Mutations of a minibinder directed at a plasmid stabilization system protein

The target was a plasmid stabilization system protein from Yersiniaceae.

Target sequence: MSRYKIAREAQDDLFDIQRYSQAHWGKAQSDKYLSELSDLFSLLATHPDMGRPVSFHKDLFRFPHQHHVAYFLTTPAGLIFIAIMHKSRSPADTLSMRLHEPEASYQVMLQD

Starting binder sequence: LEFLKGFTATEILYLMALRSEARRKVRENPDISEEKKEEIEKIFQKIHEILWEVYEELLEEEAQ

A model of the two together, with the target as the first chain:
Amino acid sequence: MSRYKIAREAQDDLFDIQRYSQAHWGKAQSDKYLSELSDLFSLLATHPDMGRPVSFHKDLFRFPHQHHVAYFLTTPAGLIFIAIMHKSRSPADTLSMRLHEPEASYQVMLQD
Amino acid sequence: LEFLKGFTATEILYLMALRSEARRKVRENPDISEEKKEEIEKIFQKIHEILWEVYEELLEEEAQ
Repeated sequence: MSRYKIAREAQDDLFDIQRYSQAHWGKAQSDKYLSELSDLFSLLATHPDMGRPVSFHKDLFRFPHQHHVAYFLTTPAGLIFIAIMHKSRSPADTLSMRLHEPEASYQVMLQD
Repeated sequence: LEFLKGFTATEILYLMALRSEARRKVRENPDISEEKKEEIEKIFQKIHEILWEVYEELLEEEAQ
């Protein structure tokens, strides 16, 4: 059973992706893309070593999907996705800011 | 990497998952010496590097 959480800011990223993709690709393609991201999160939670490390934090990893890169922390309790950013964006400032978030802002998303 | 040209990005994704599973089985096997586990780990690292490069190429092709 795979376990992961999606941090509040990463949930906001997914919402922004949904709005952008629906406006530019239509609802059917937007739904398909978000479903693909959800499937990826589950796969990464089972196989976190598929990701590549992000150099400024020892527990931070990245994995690309289509137009975005998912950034996640590994923890003993599972993965925490902290950002899903368009591949053209420089991630350093965003990741630095989100790594200082209080732990209470994370939500637990258990996959049944 | 031309021998992987017939794969989709999704198929490469599942090869990464399979590599991950194999790596875990080796690590958890008490019958394999720590020295041999370290040798096999280098092979898994190389496989990951290759699959990652192919995956990124396939994503770029699908985005074009």

None of these binders was made or assayed, and all structures and binding effects are predictions.

The first step put glutamate in place of Trp52 and valine in place of Tyr55, both in the binder's third helix: predicted binding deteriorated sharply against the starting design, which remained the running best. Trp52 had rested on the target's Gly51, Arg52, Arg62, Phe63 and Pro64, while Tyr55 had covered the last two and hydrogen-bonded to the proline's backbone. The variant could not be placed reliably, perhaps because so much aromatic surface was gone.

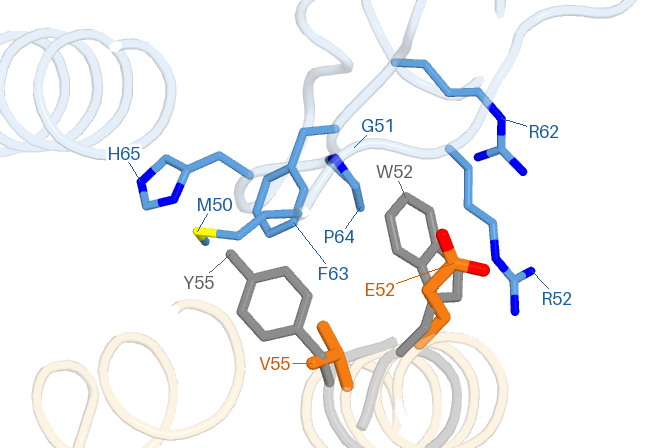
Glutamate and valine in place of Trp52 and Tyr55, laid onto the earlier pose, with old side chains gray, new ones orange and target residues, including Arg52, Phe63 and Pro64, blue. In every panel, a dashed line is a polar contact in that particular model; some don't hold up in repeat predictions, and the text doesn't count them.

When lysine went in place of Met16 and leucine in place of Ala17, in the second helix, the running best was predicted to remain much the better binder. Met16 had lain against the target's Met50 and Phe63, and Ala17 against its Leu43 and His47. No dependable pose emerged. A charge on this largely nonpolar patch was a plausible cause, although the leucine may have contributed.

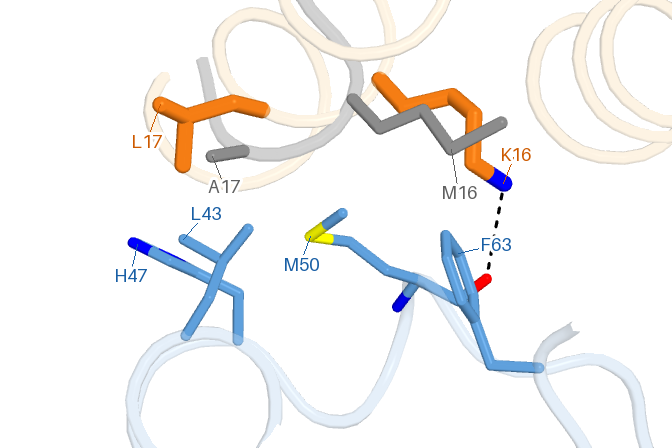
Lysine and leucine in place of Met16 and Ala17, with target Leu43, His47, Met50 and Phe63.

With phenylalanine in place of Trp52, the binder was expected to outbind the running best, and the mutation was carried forward. The smaller ring gave up target Gly51 but kept Arg52, Arg62, Phe63 and Pro64, and the binder's Glu56 gained salt bridges to both arginines. Phenylalanine may have preserved the packing while leaving room for these charges to pair.

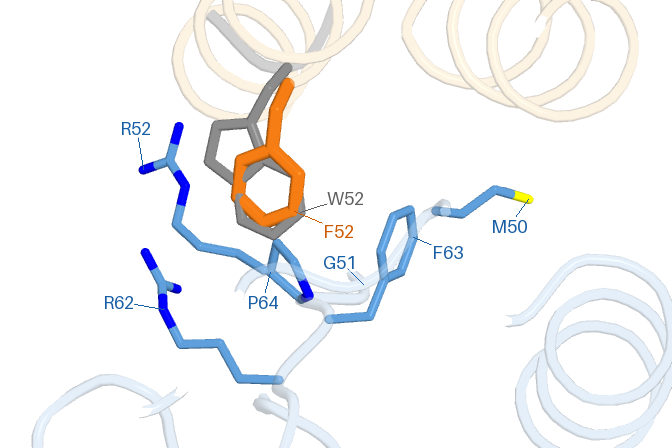
Phenylalanine in place of Trp52, with target Arg52, Arg62, Phe63 and Pro64.

Modelled binding with tryptophan in place of Tyr55 and proline in place of Glu56 was severely impaired, and the binder's placement was uncertain. Tryptophan lacks the hydroxyl that presumably bonded to the backbone of target Pro64. Proline cannot form salt bridges and tends to break helices, so either mutation could have been responsible.

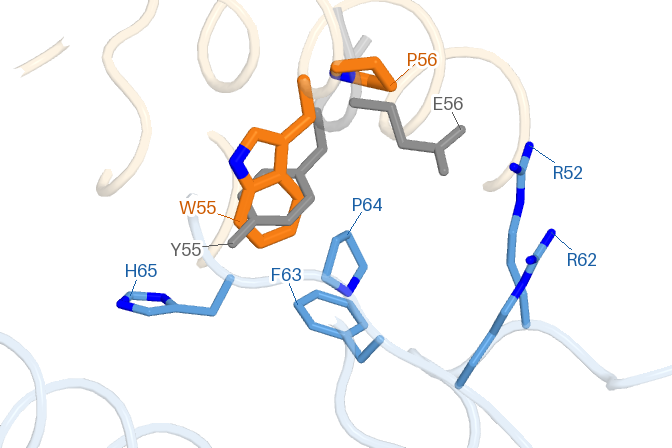
Tryptophan and proline in place of Tyr55 and Glu56, with target Arg52, Arg62, Phe63 and Pro64.

The fifth step put isoleucine in place of His48 and glutamine in place of Phe52: predicted binding fell far below the running best. His48, in the third helix, had hydrogen-bonded to the backbone of target Asp49 and Met50, which an isoleucine side chain cannot do, and glutamine offered no ring for packing. The variant had no trustworthy pose, and the two effects could not be separated.

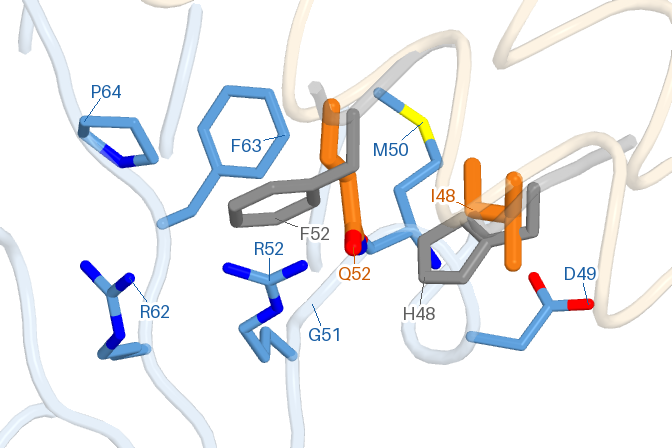
Isoleucine and glutamine in place of His48 and Phe52, with target Asp49, Met50, Arg52 and Phe63.

Once phenylalanine stood in place of Arg23 and methionine in place of Phe52, the running best was computed to be the better binder by far. The second helix lost the salt bridge from Arg23 to target Asp49, along with Arg19's hydrogen bond to that residue's backbone. Methionine kept most of the ring's contacts but missed target Arg62. New contacts, including a hydrogen bond from binder Glu62 to target Gln66, apparently did not compensate.

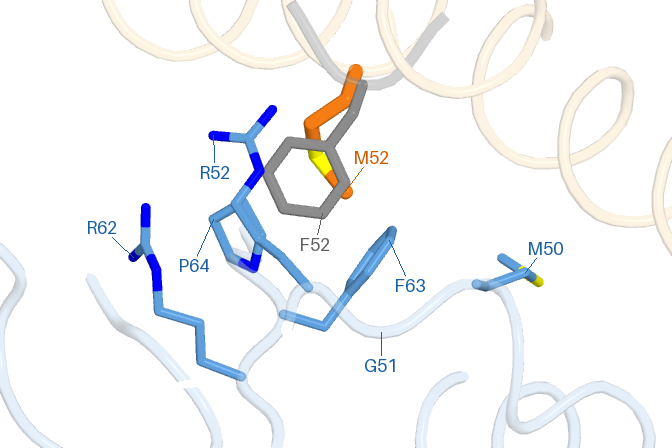
Methionine in place of Phe52, with target Arg52, Arg62, Phe63 and Pro64.

With alanine in place of Ile50, the binder was predicted to track the running best closely, and the mutation was not kept. Neither side chain at this third-helix position made lasting contact with the target.

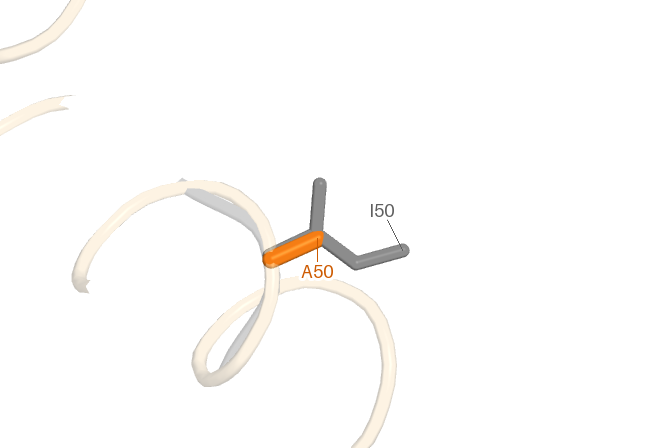
Alanine in place of Ile50, with no target residue near enough to be drawn.

Predicted binding with aspartate in place of Glu53 and arginine in place of Glu61 was improved, and both third-helix mutations entered the running best. Glu53 had only grazed target Arg52, whereas the shorter aspartate formed a salt bridge with it. Position 61 had no stable contact before or after, making the bridge the likelier explanation, though neither mutation was tried alone.

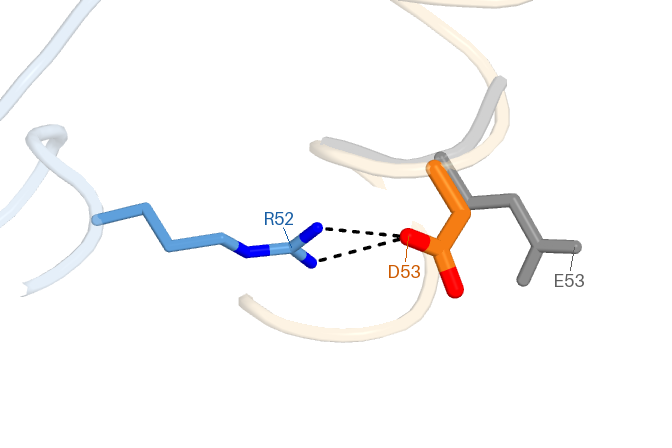
Aspartate in place of Glu53, with target Arg52.

The ninth step put leucine in place of Phe52: computed binding deteriorated greatly against the running best. Leucine still met target Arg52 and Phe63 but no longer reached Arg62 or Pro64, although binder Glu56 now touched that proline. As a lone mutation, it suggested that hydrophobicity was insufficient here and that a broad, flat ring mattered.

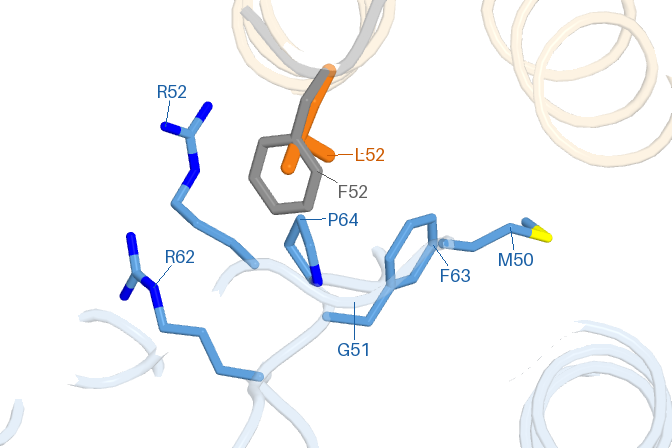
Leucine in place of Phe52, with target Arg52, Arg62, Phe63 and Pro64.

When arginine went in place of Glu60, late in the third helix, the running best was matched in predicted binding and was retained. A salt bridge to target Lys87 disappeared without replacement, implying that it had contributed little.

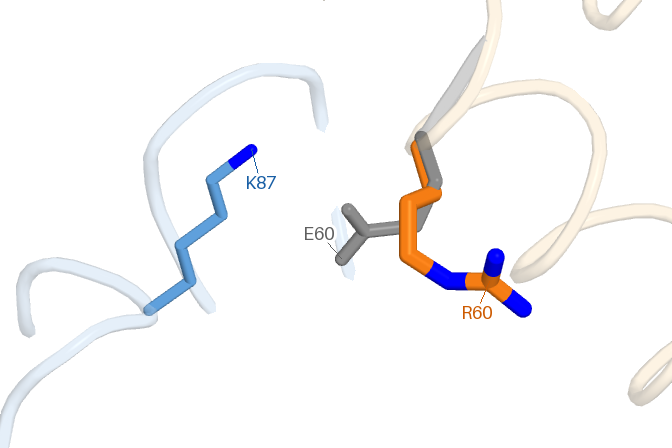
Arginine in place of Glu60, with target Lys87.

Carrying valine in place of Ala17 and glutamine in place of Phe52, the binder was expected to underperform the running best by a wide margin. Valine added packing against target Leu43 and Met50. Glutamine hydrogen-bonded to the backbone of target Met50 but lost Arg62 and Pro64, while binder His48 exchanged its bonds to the target backbone at Asp49 and Met50 for one at Gly51. Loss of the ring again seemed the more probable cause.

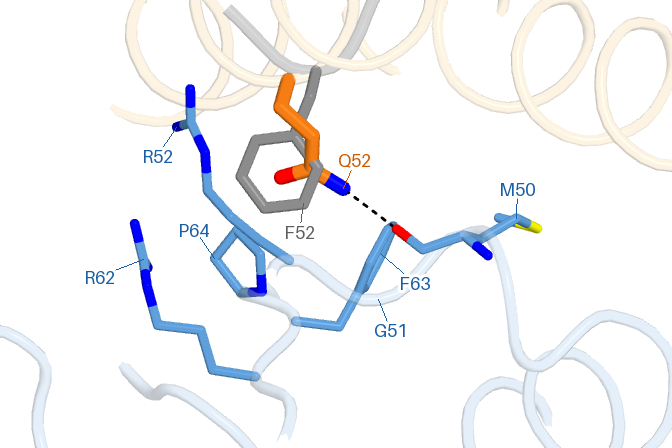
Glutamine in place of Phe52, with target Met50, Arg52, Arg62, Phe63 and Pro64.

Modelled binding with methionine in place of Glu21, in the second helix, was preserved. Methionine settled against target His47, which glutamate had scarcely reached, but the added contact brought no evident benefit and the mutation was dropped.

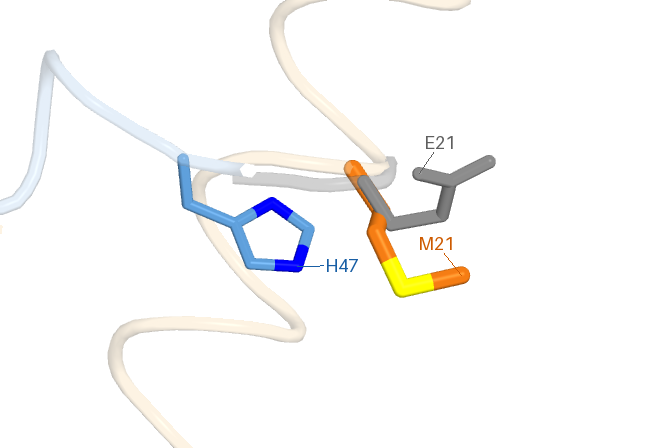
Methionine in place of Glu21, with target His47.

The next step put asparagine in place of Ser20 and valine in place of Phe52: predicted binding dropped steeply against the running best. Ser20, in the second helix, had hydrogen-bonded to target His47 and Asp49. Asparagine may have been too long for that space, and valine too small to replace the ring, but no reliable pose was available to support either reading.

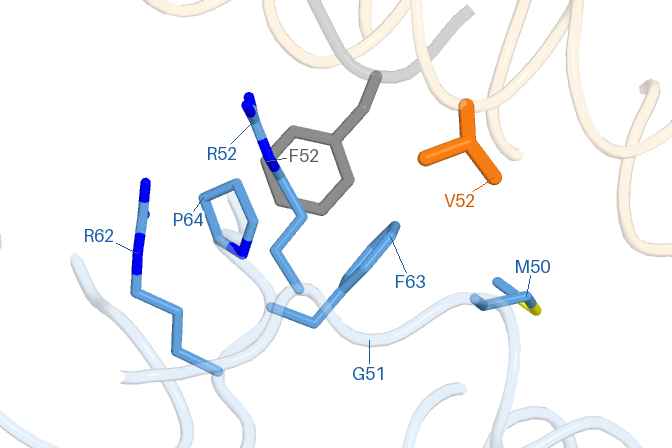
Valine in place of Phe52, with target Arg52, Arg62, Phe63 and Pro64.

When lysine went in place of Arg23 and aspartate in place of Glu56, the running best was predicted to stay the better binder. Lysine maintained the salt bridge to target Asp49. Aspartate, however, lost the bridges to target Arg52 and Arg62, and binder Phe52 also parted from Arg62. Since both charges were conserved, shorter reach at position 56 was the likely problem.

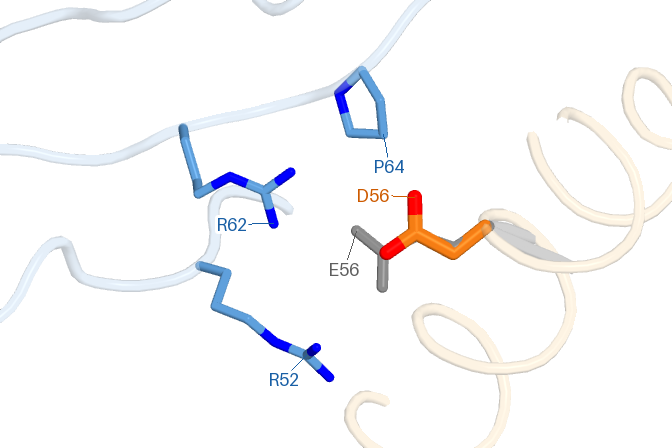
Aspartate in place of Glu56, with target Arg52, Arg62 and Pro64.

With histidine in place of Glu60, the binder was computed to stay about level with the running best, which was kept. The salt bridge to target Lys87 was lost again, strengthening the inference that it was dispensable.

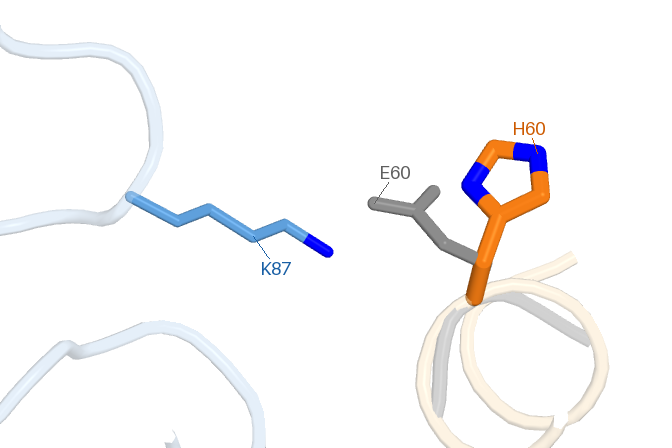
Histidine in place of Glu60, with target Lys87.

Predicted binding with methionine in place of Ala17 and histidine in place of Glu21 was essentially unchanged, and neither was adopted. Position 17 traded target His47 for Leu43 and Met50, while position 21 still only brushed His47. Binder Glu49 gained a backbone hydrogen bond with target Arg52, but Leu13 left target Met50 and Tyr55 lost its bond to target Pro64. These changes may have cancelled out.

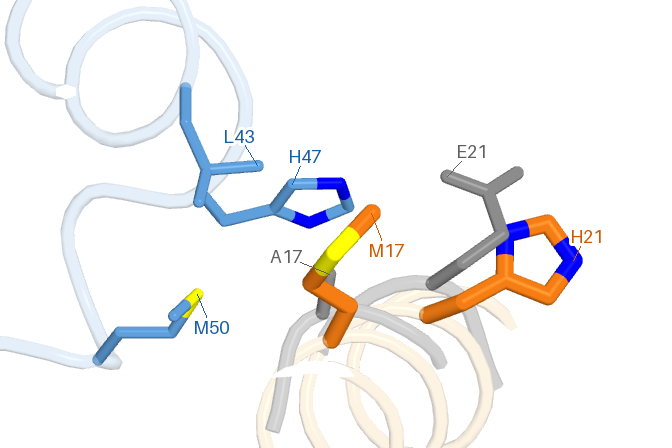
Methionine and histidine in place of Ala17 and Glu21, with target Leu43, His47 and Met50.

Another step put serine in place of Arg24: modelled binding held steady against the running best, which remained as it was. Neither residue at this second-helix position engaged the target consistently.

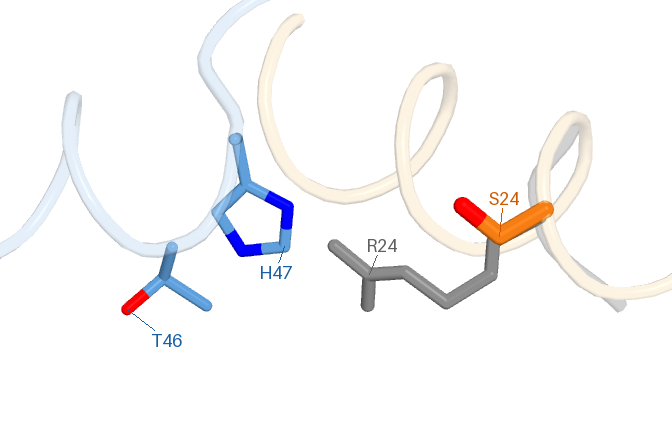
Serine in place of Arg24, with target Thr46 and His47.

When tyrosine went in place of Ala17 and phenylalanine in place of Ala63, the running best was outperformed in predicted binding, and both mutations were kept. Tyrosine reached target Leu43 as well as His47. In the binder's terminal loop, where alanine had merely skimmed target Lys87, phenylalanine made a backbone hydrogen bond with it and lay against target Gln66 and His67. Binder Glu21 and Glu49 gained hydrogen bonds with target His47 and Arg52, respectively, although Leu13 withdrew from target Leu43, and both Leu13 and Met16 from target Met50. Either new ring could have supplied the advantage.

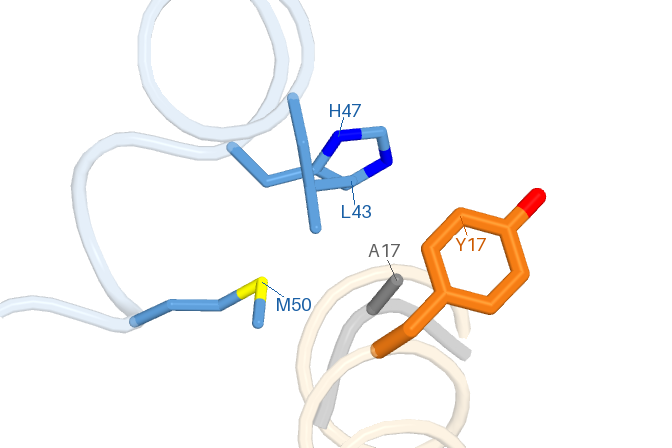
Tyrosine in place of Ala17, with target Leu43, His47 and Met50.

This design, carrying Tyr17, Phe52, Asp53, Arg61 and Phe63, was the best overall. Its modelled interface was confident, and it was predicted to bind far better than the starting design.

Final binder sequence: LEFLKGFTATEILYLMYLRSEARRKVRENPDISEEKKEEIEKIFQKIHEILFDVYEELLEREFQ

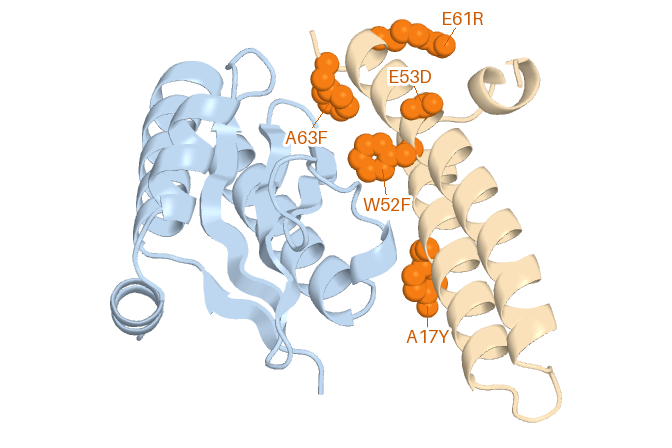
The final complex, with the target pale blue, the binder pale orange and side chains that differ from the start as orange spheres.

The predictions most clearly favored an aromatic ring at binder position 52, phenylalanine over tryptophan, against the target's Arg52, Phe63 and Pro64. Every nonaromatic replacement fared far worse, though only leucine was tried alone. Paired mutations suggested keeping Tyr55 beside that ring, His48 for hydrogen bonds to the target backbone, and acids of suitable length, Asp53 and Glu56, facing the target's arginines.

On the second helix, the favored design offered nonpolar Leu13 and Met16 to target Phe63, and a small polar Ser20 and positive Arg19 and Arg23 to target Asp49. Aromatic residues at binder positions 17 and 63 were favored as a pair, while the mutations at 24, 50 and 60 made little difference. With the caution that each came with another mutation, the predictions argued against a charge at 16, asparagine at 20, loss of the positive charge at 23, and proline or a shortened acid at 56.